The binder, a nanobody, covers a surface of the Mth938-like domain-containing protein made of the N-terminal strand, a nearby helix and the strands and loops around them. Hydrophobic side chains mix here with acidic ones and with exposed backbone.

Target sequence: MVVDGRRYTSDLIIRPDGVLDGWWRKEGHRLHLEDLDKALEAEPEVLVVGTGYAGLMKVPKDVREALSARGIEVVVESTRKAWRTYNRLVEEGRRVVAAFHLTC

Starting nanobody: QVQLQESGGGLVQAGGSLRLSCAASGNTYNLYRMGWYRQAPGKERELVASIIIDGSTNYADSVKGRFTISRDNAKNTVYLQMNSLKPEDTAVYYCAAAGQRIVYYPSYSEEYYKYWGQGTQVTVSS

This is the structural model for those sequences.
Amino acid sequence: MVVDGRRYTSDLIIRPDGVLDGWWRKEGHRLHLEDLDKALEAEPEVLVVGTGYAGLMKVPKDVREALSARGIEVVVESTRKAWRTYNRLVEEGRRVVAAFHLTC
Amino acid sequence: QVQLQESGGGLVQAGGSLRLSCAASGNTYNLYRMGWYRQAPGKERELVASIIIDGSTNYADSVKGRFTISRDNAKNTVYLQMNSLKPEDTAVYYCAAAGQRIVYYPSYSEEYYKYWGQGTQVTVSS
Repeated sequence: MVVDGRRYTSDLIIRPDGVLDGWWRKEGHRLHLEDLDKALEAEPEVLVVGTGYAGLMKVPKDVREALSARGIEVVVESTRKAWRTYNRLVEEGRRVVAAFHLTC
Repeated sequence: QVQLQESGGGLVQAGGSLRLSCAASGNTYNLYRMGWYRQAPGKERELVASIIIDGSTNYADSVKGRFTISRDNAKNTVYLQMNSLKPEDTAVYYCAAAGQRIVYYPSYSEEYYKYWGQGTQVTVSS
């Protein structure tokens, strides 16, 4: 994945102020709310979650509900689709953060 | 929606200086990269300088050492200090801005930038 002309190959968080390379998650195939601490520090209006190019990472209902309870709109898509959604939201001027799993 | 407004253009003698400003308004949350392009009559629009939110800069070879780009993130404003001006610098100068985007082409390309100002004329007389 290339962000602002720079190539990334590990899971990442894209915030308005830059990329957090080497995003570590507690479980490889399941997102936990504590995995999102750095994304939430940016106070997103919209969080775009990329579940991997094959879409294999699960985003549990309790995580989605916790984000909604904080007033955050959550978009969950395969990373193949999620990066285009992220770009569109950035171009629309939304306060958007991406959390992308880049592999399967 | 982001609106960009340039100011500071005008007529100046060769060897003189000008400072351009560009203020961004609207939904400015995602202004990661800002920059200046210029277009002389009969020529393609070209990059002059760009700057990202951390202050890292990029300059066209033709302006290195003479022009300085800077930004004030609190004001969402980018500046271009133009010193040692030459008649070849005569052009319409455009402010441009973009959020951090996932693209497979260089970030110095015009296609990277979503938002553009209306331009300000800079004329350098001999």

Every structure and binding effect described here is computed, not measured. Residues are numbered sequentially along each chain, not by an antibody scheme. Each step mutates the nanobody's binding loops (CDR1 to CDR3) and is compared with the working design, the best one so far.

## Step 1: Position 101

Relative to the starting design, arginine 101 to serine is predicted to bind far worse. This CDR3 arginine packs against the target's helix residue Glu91 and forms a salt bridge with it. Serine is probably too short to reach, and the variant has no reliable modelled pose.

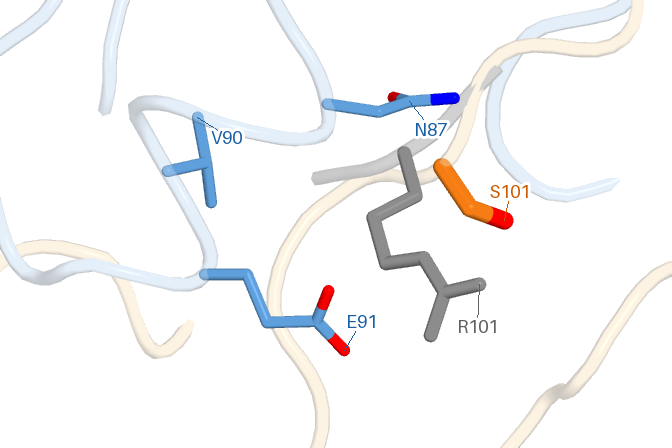
Arginine 101 to serine, with the old side chain gray, the new one orange and target Asn87, Val90 and Glu91 blue. Only one of the repeated predictions is pictured each time, with dashes for its possible hydrogen bonds; only those that persist from model to model count as bonds in the text.

## Step 2: Position 112

Tyrosine 112 to lysine greatly weakens the predicted association. The CDR3 tyrosine lies against target Asp4 and hydrogen-bonds to it. Lysine yields no dependable pose, suggesting that a complementary charge cannot replace the ring and its hydroxyl.

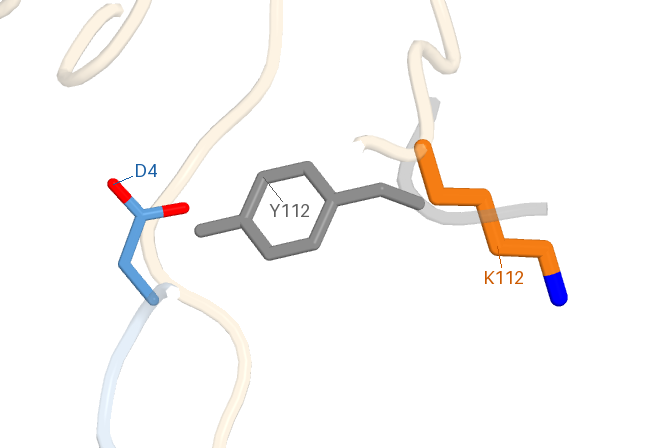
Tyrosine 112 to lysine beside target Asp4.

## Step 3: Positions 32 and 101

If tyrosine 32 to asparagine and arginine 101 to lysine are introduced together, binding is expected to weaken sharply. The original residues touch target Asp4 and Glu91, respectively. The variant cannot be placed with confidence, and neither mutation can be blamed alone.

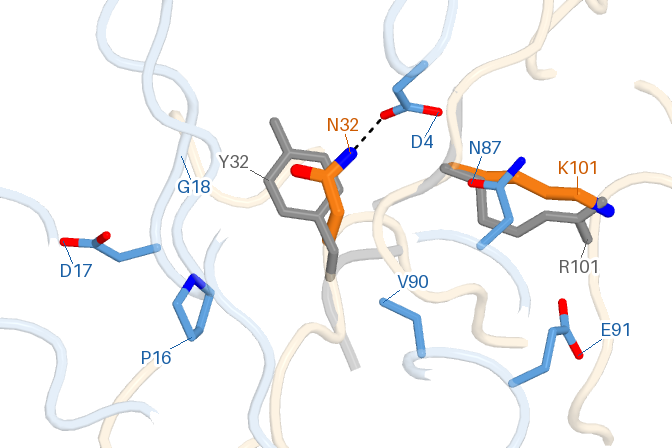
Tyrosine 32 to asparagine and arginine 101 to lysine near target Asp4, Asp17 and Glu91.

## Step 4: Positions 101 and 104

Under arginine 101 to methionine and tyrosine 104 to aspartate, the computed affinity moves upward. Met101 gives up the salt bridge, keeps the backbone hydrogen bond to target Asp4, and lies along the target helix at Asn87, Val90 and Glu91. Asp104 loses the tyrosine's contact with target Val2 and finds no steady partner. This step cannot separate the mutations, and both enter the working design.

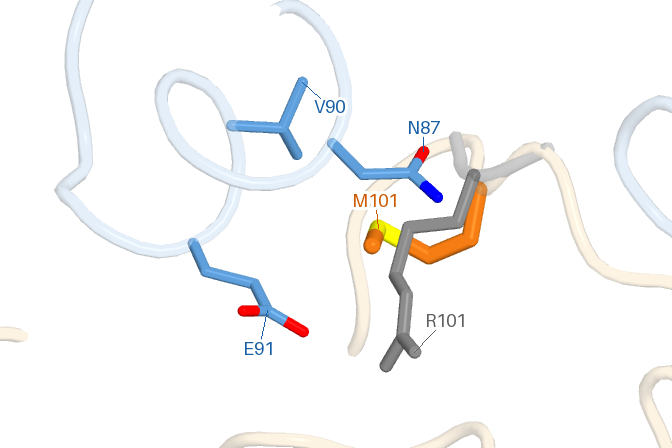
Arginine 101 to methionine beside target Asn87, Val90 and Glu91.

## Step 5: Position 102

Under isoleucine 102 to leucine, predicted affinity goes down steeply. Ile102 of CDR3 sits in a hydrophobic pocket formed by target Met1, Ile14, Trp83, Tyr86 and Phe100. Leucine touches all of these and adds packing against target Val3 and Asn87, so the contacts do not explain the loss.

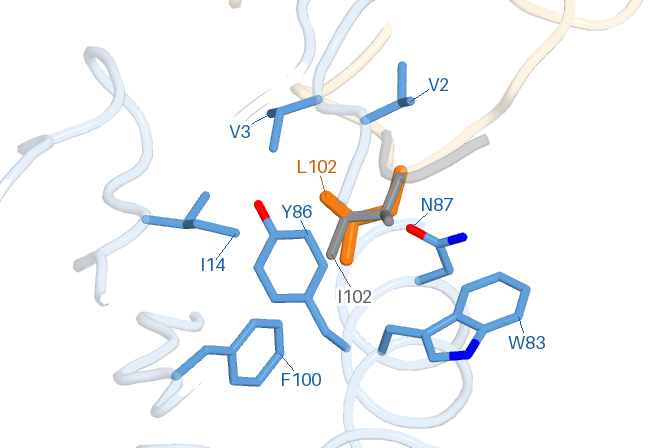
Isoleucine 102 to leucine among target Ile14, Trp83, Tyr86 and Phe100.

## Step 6: Position 32

Relative to the working design, tyrosine 32 to threonine is predicted to bind much worse. The CDR1 tyrosine rests against target Asp4 and Asp17, a span that threonine probably cannot cover. No trustworthy pose emerges.

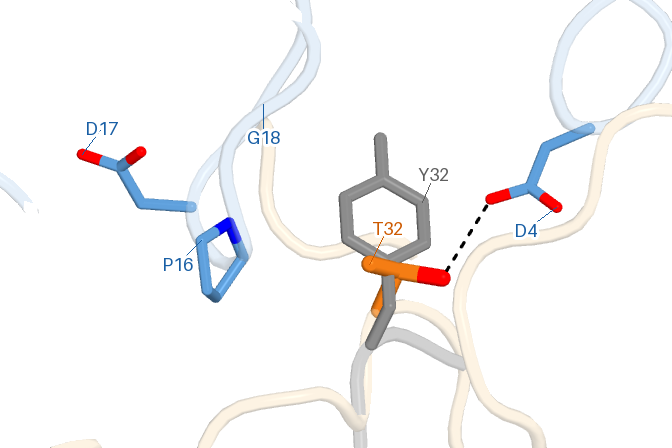
Tyrosine 32 to threonine near target Asp4 and Asp17.

## Step 7: Position 101

Changing methionine 101 to arginine weakens the modelled association. Arginine touches the same helix residues and restores the salt bridge to target Glu91, while binder Asn27 gains contact with target Gly93. Since the binder retains Asp104, this comparison isolates methionine's advantage. Perhaps the salt bridge does not repay the cost of partly burying a charge.

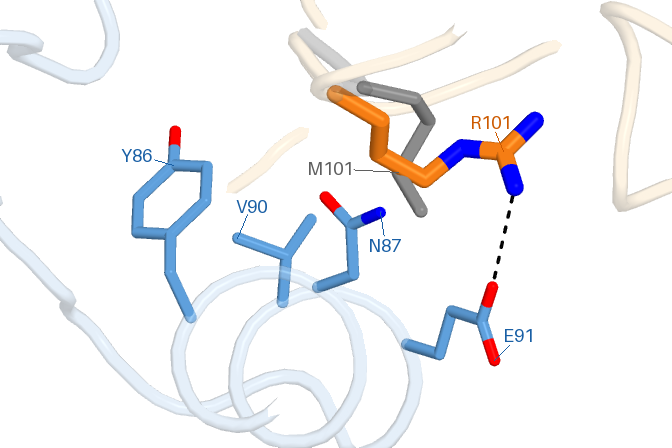
Methionine 101 to arginine beside target Asn87, Val90 and Glu91.

## Step 8: Position 102

If isoleucine 102 to threonine is introduced, binding is expected to weaken greatly. Threonine branches near the backbone as isoleucine does, but is smaller and polar, which probably suits the target's hydrophobic pocket poorly. Its pose is uncertain.

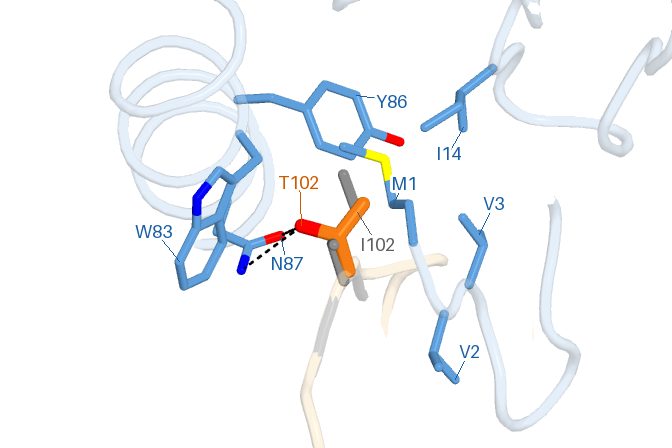
Isoleucine 102 to threonine among target Met1, Ile14, Trp83 and Tyr86.

## Step 9: Position 102

Under isoleucine 102 to methionine, the computed affinity moves downward. Methionine leaves the pocket for target Asn87, Val90 and Glu91, and binder Val103 loses its backbone hydrogen bond with target Val2. Hydrophobicity alone seems insufficient to hold the loop in place.

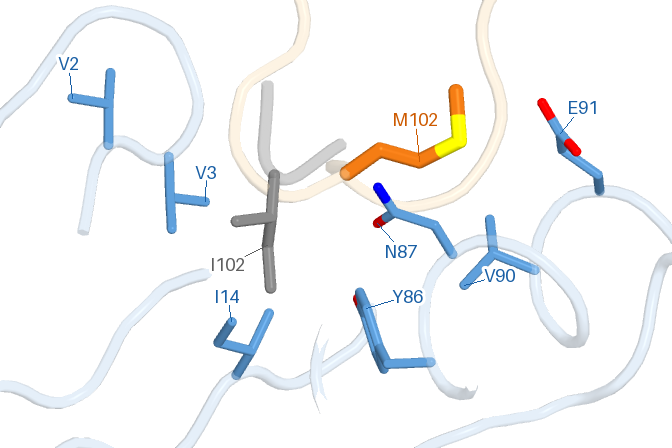
Isoleucine 102 to methionine near target Val2, Asn87, Val90 and Glu91.

## Step 10: Position 115

Under tyrosine 115 to arginine, predicted affinity goes up. In the working design, this CDR3 tyrosine only grazes target Val90, Glu91 and Gly93. Arginine hydrogen-bonds to the Glu91 backbone, and binder Asn27 gains a bond to the Gly93 backbone. A long, positive donor plausibly suits the exposed carbonyls at a helix end. Arg115 is carried forward.

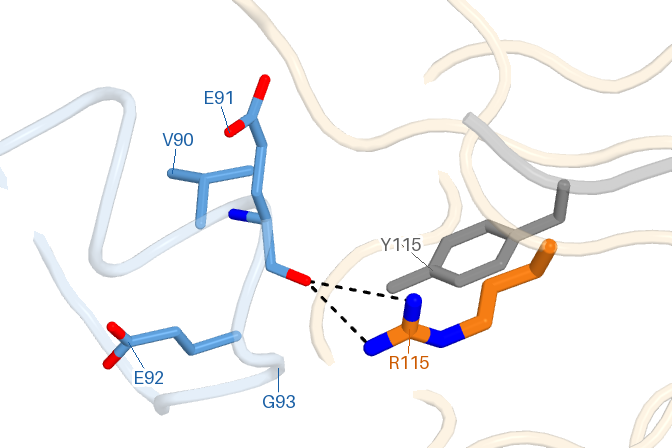
Tyrosine 115 to arginine beside target Val90, Glu91, Glu92 and Gly93.

## Step 11: Positions 102 and 103

Relative to the working design, isoleucine 102 to leucine with valine 103 to isoleucine is predicted to bind far worse. Leu102 occupies the pocket, and Ile103 keeps the backbone bond to target Val2 while adding one to Gly5. Binder Ser107 loses contact with target Asp4. Step 5 makes leucine a suspect, but the effects are not separated here.

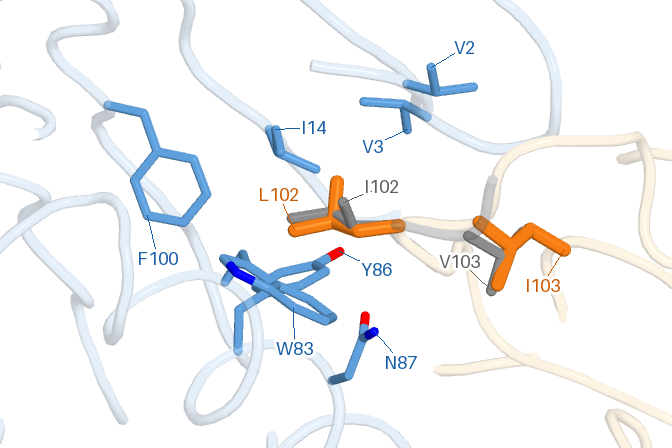
Isoleucine 102 to leucine and valine 103 to isoleucine near target Val2, Ile14 and Trp83.

## Step 12: Position 102

On its own, isoleucine 102 to leucine greatly weakens the predicted association, now with Arg115 in the binder. The pocket contacts persist, but binder Val103 loses its backbone bond to target Val2. Isoleucine's shape may support the loop better, although that lost bond does not appear in the other leucine variants.

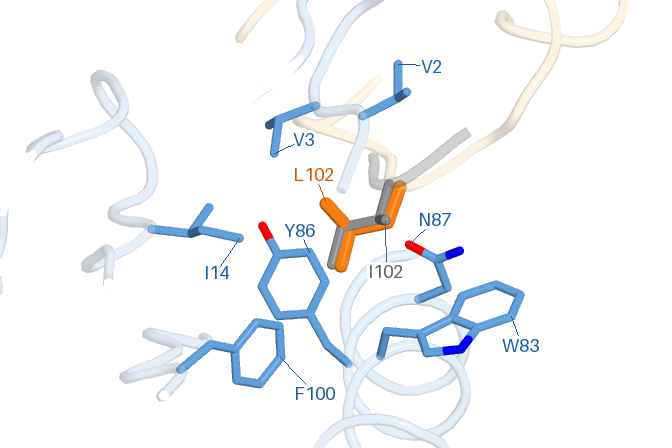
Isoleucine 102 to leucine with target Val2, Ile14, Trp83 and Tyr86.

## Step 13: Position 53

If isoleucine 53 to serine is introduced, binding is expected to weaken. This CDR2 residue trades packing against target Asp17 for a hydrogen bond to its backbone. Such bonds compete with water, so this one may be worth less than the packing it replaces.

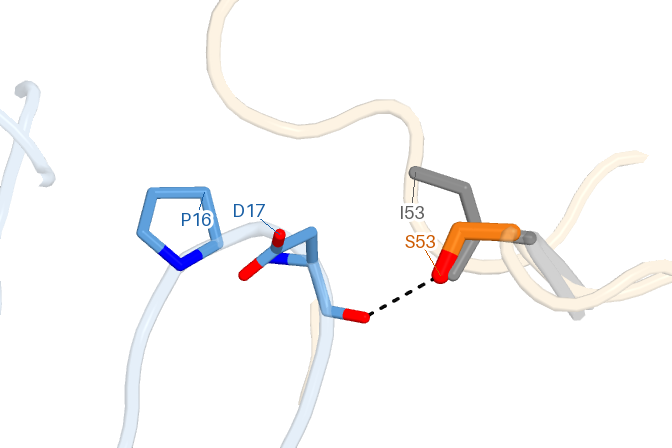
Isoleucine 53 to serine beside target Pro16 and Asp17.

## Step 14: Positions 103 and 105

Under valine 103 to isoleucine and tyrosine 105 to isoleucine, the computed affinity moves sharply downward. Binder Val103 pairs with target Val2 through its backbone, while binder Tyr105 has no lasting target contact. The variant lacks a reliable pose, and the old contacts do not reveal which mutation matters or why.

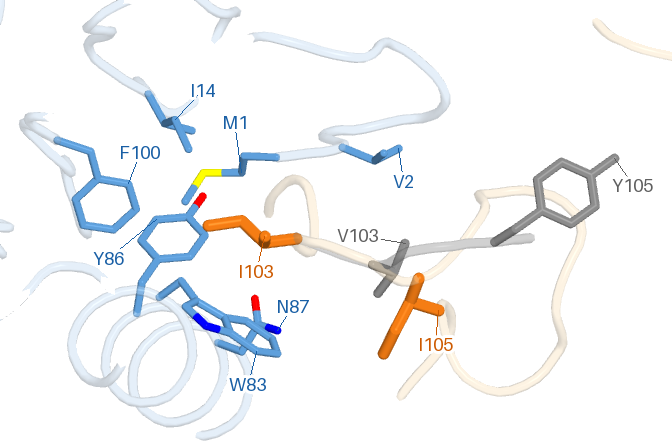
Valine 103 and tyrosine 105, each to isoleucine, with target Met1, Val2 and Trp83.

## Step 15: Position 107

Under serine 107 to isoleucine, predicted affinity goes up. The CDR3 serine touches target Asp4 and hydrogen-bonds to it, whereas isoleucine keeps only the packing. With binder Arg33 and Tyr112 already offering that aspartate polar partners, a larger nonpolar surface may be more useful. Ile107 joins the working design.

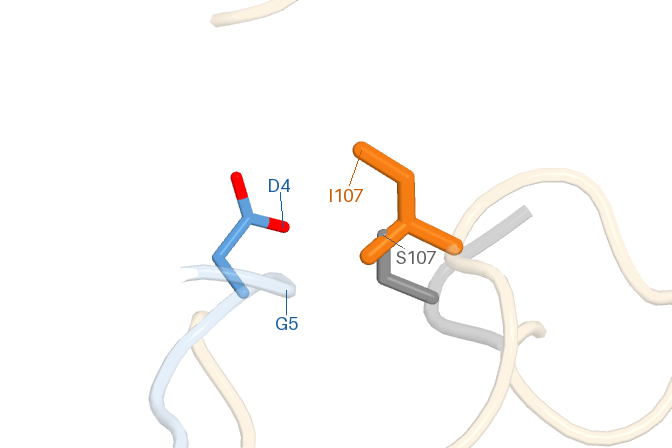
Serine 107 to isoleucine beside target Asp4 and Gly5.

## Step 16: Position 30

Relative to the working design, asparagine 30 to glutamine is predicted to bind better. This CDR1 residue loses its hydrogen bond to the backbone of target Val90, but still packs there and still bonds to the backbone of target Arg94. The longer side chain also reaches target Gly93, which may account for the gain. Gln30 is kept.

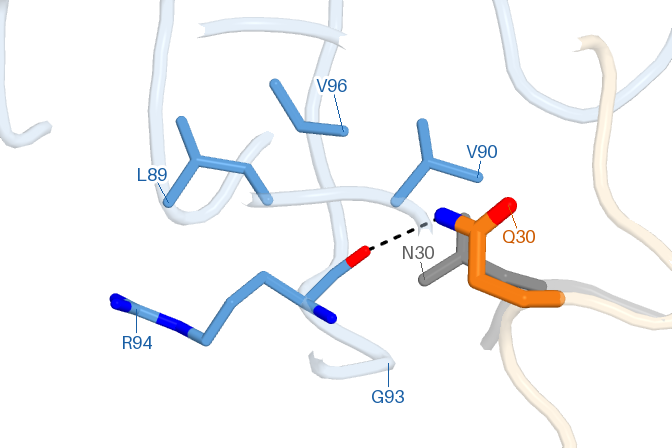
Asparagine 30 to glutamine near target Val90, Gly93 and Arg94.

## Step 17: Position 102

Isoleucine 102 to tyrosine greatly weakens the modelled association. The ring, probably too bulky for the pocket, lies against target Asn87, Val90 and Glu91, and the pose shifts. Binder Tyr32 and Gln100 gain contacts, but Asn27 loses its bond to target Gly93, and Gln30 its packing against target Val90 and Gly93.

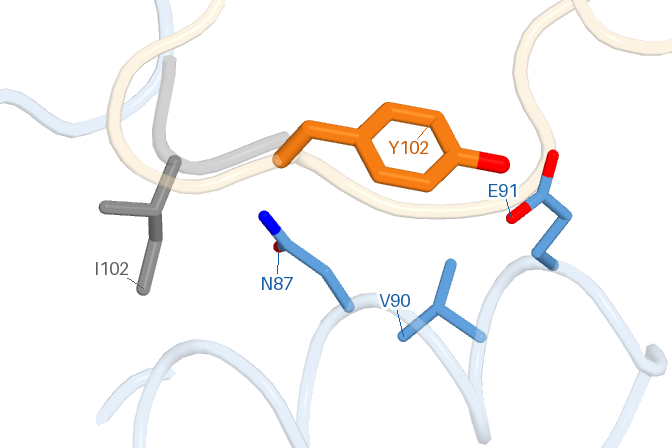
Isoleucine 102 to tyrosine near target Asn87, Val90 and Glu91, with the old binder laid onto the new pose.

## Step 18: Positions 30 and 100

If glutamine 30 to isoleucine and glutamine 100 to glycine are introduced, binding is expected to weaken severely. Binder Gln100 contacts target Ile14 and Gly18 and bonds to the backbone of target Arg15. Glycine removes that side chain, and Ile30 lacks an amide to offer target Arg94. No convincing pose results, and either mutation could be responsible.

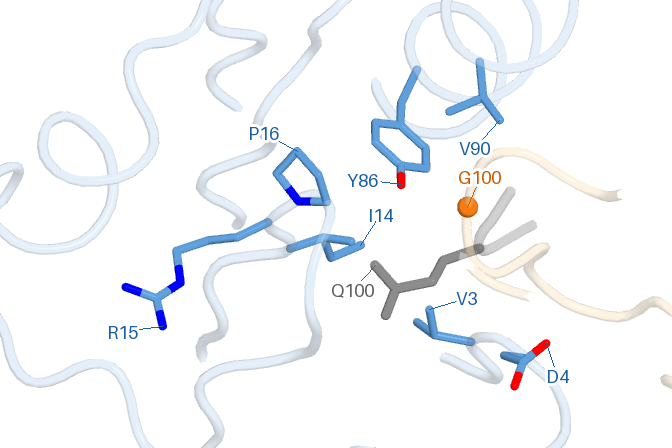
Glutamine 100 to glycine near target Ile14, Arg15 and Tyr86, with the variant laid onto the earlier design's pose.

## The resulting design

The best design carries Gln30, Met101, Asp104, Ile107 and Arg115. It is predicted to bind far better than the start, with a confidently modelled interface.

Final sequence: QVQLQESGGGLVQAGGSLRLSCAASGNTYQLYRMGWYRQAPGKERELVASIIIDGSTNYADSVKGRFTISRDNAKNTVYLQMNSLKPEDTAVYYCAAAGQMIVDYPIYSEEYYKRWGQGTQVTVSS

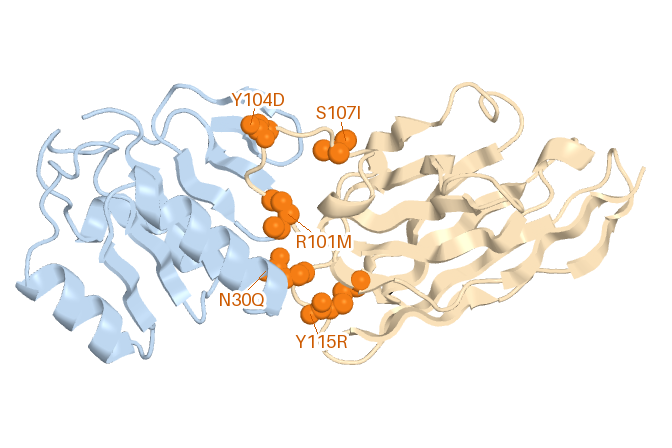
The final complex, with the target pale blue, the binder pale orange and side chains that differ from the start as orange spheres.

The predictions favor a binder anchored by CDR3, with isoleucine at 102 in the target's hydrophobic pocket and neighbors 101 and 103 pairing with the target's N-terminal backbone. Along the target helix and the loop after it, they prefer methionine at 101, arginine at 115 and glutamine at 30. Around target Asp4 and Asp17, they favor tyrosines at 32 and 112 and isoleucine over serine at 107 and 53, although Ile53 makes no steady contact in the final model. Binder Arg33 and Gln100 supply polar contacts, but neither is tested alone.

The predictions argue against replacing Ile102, even with leucine, and against putting small polar residues where larger ones pack. They also caution against choosing a side chain for its charge alone, since packing often fares better here even beside an acidic target residue.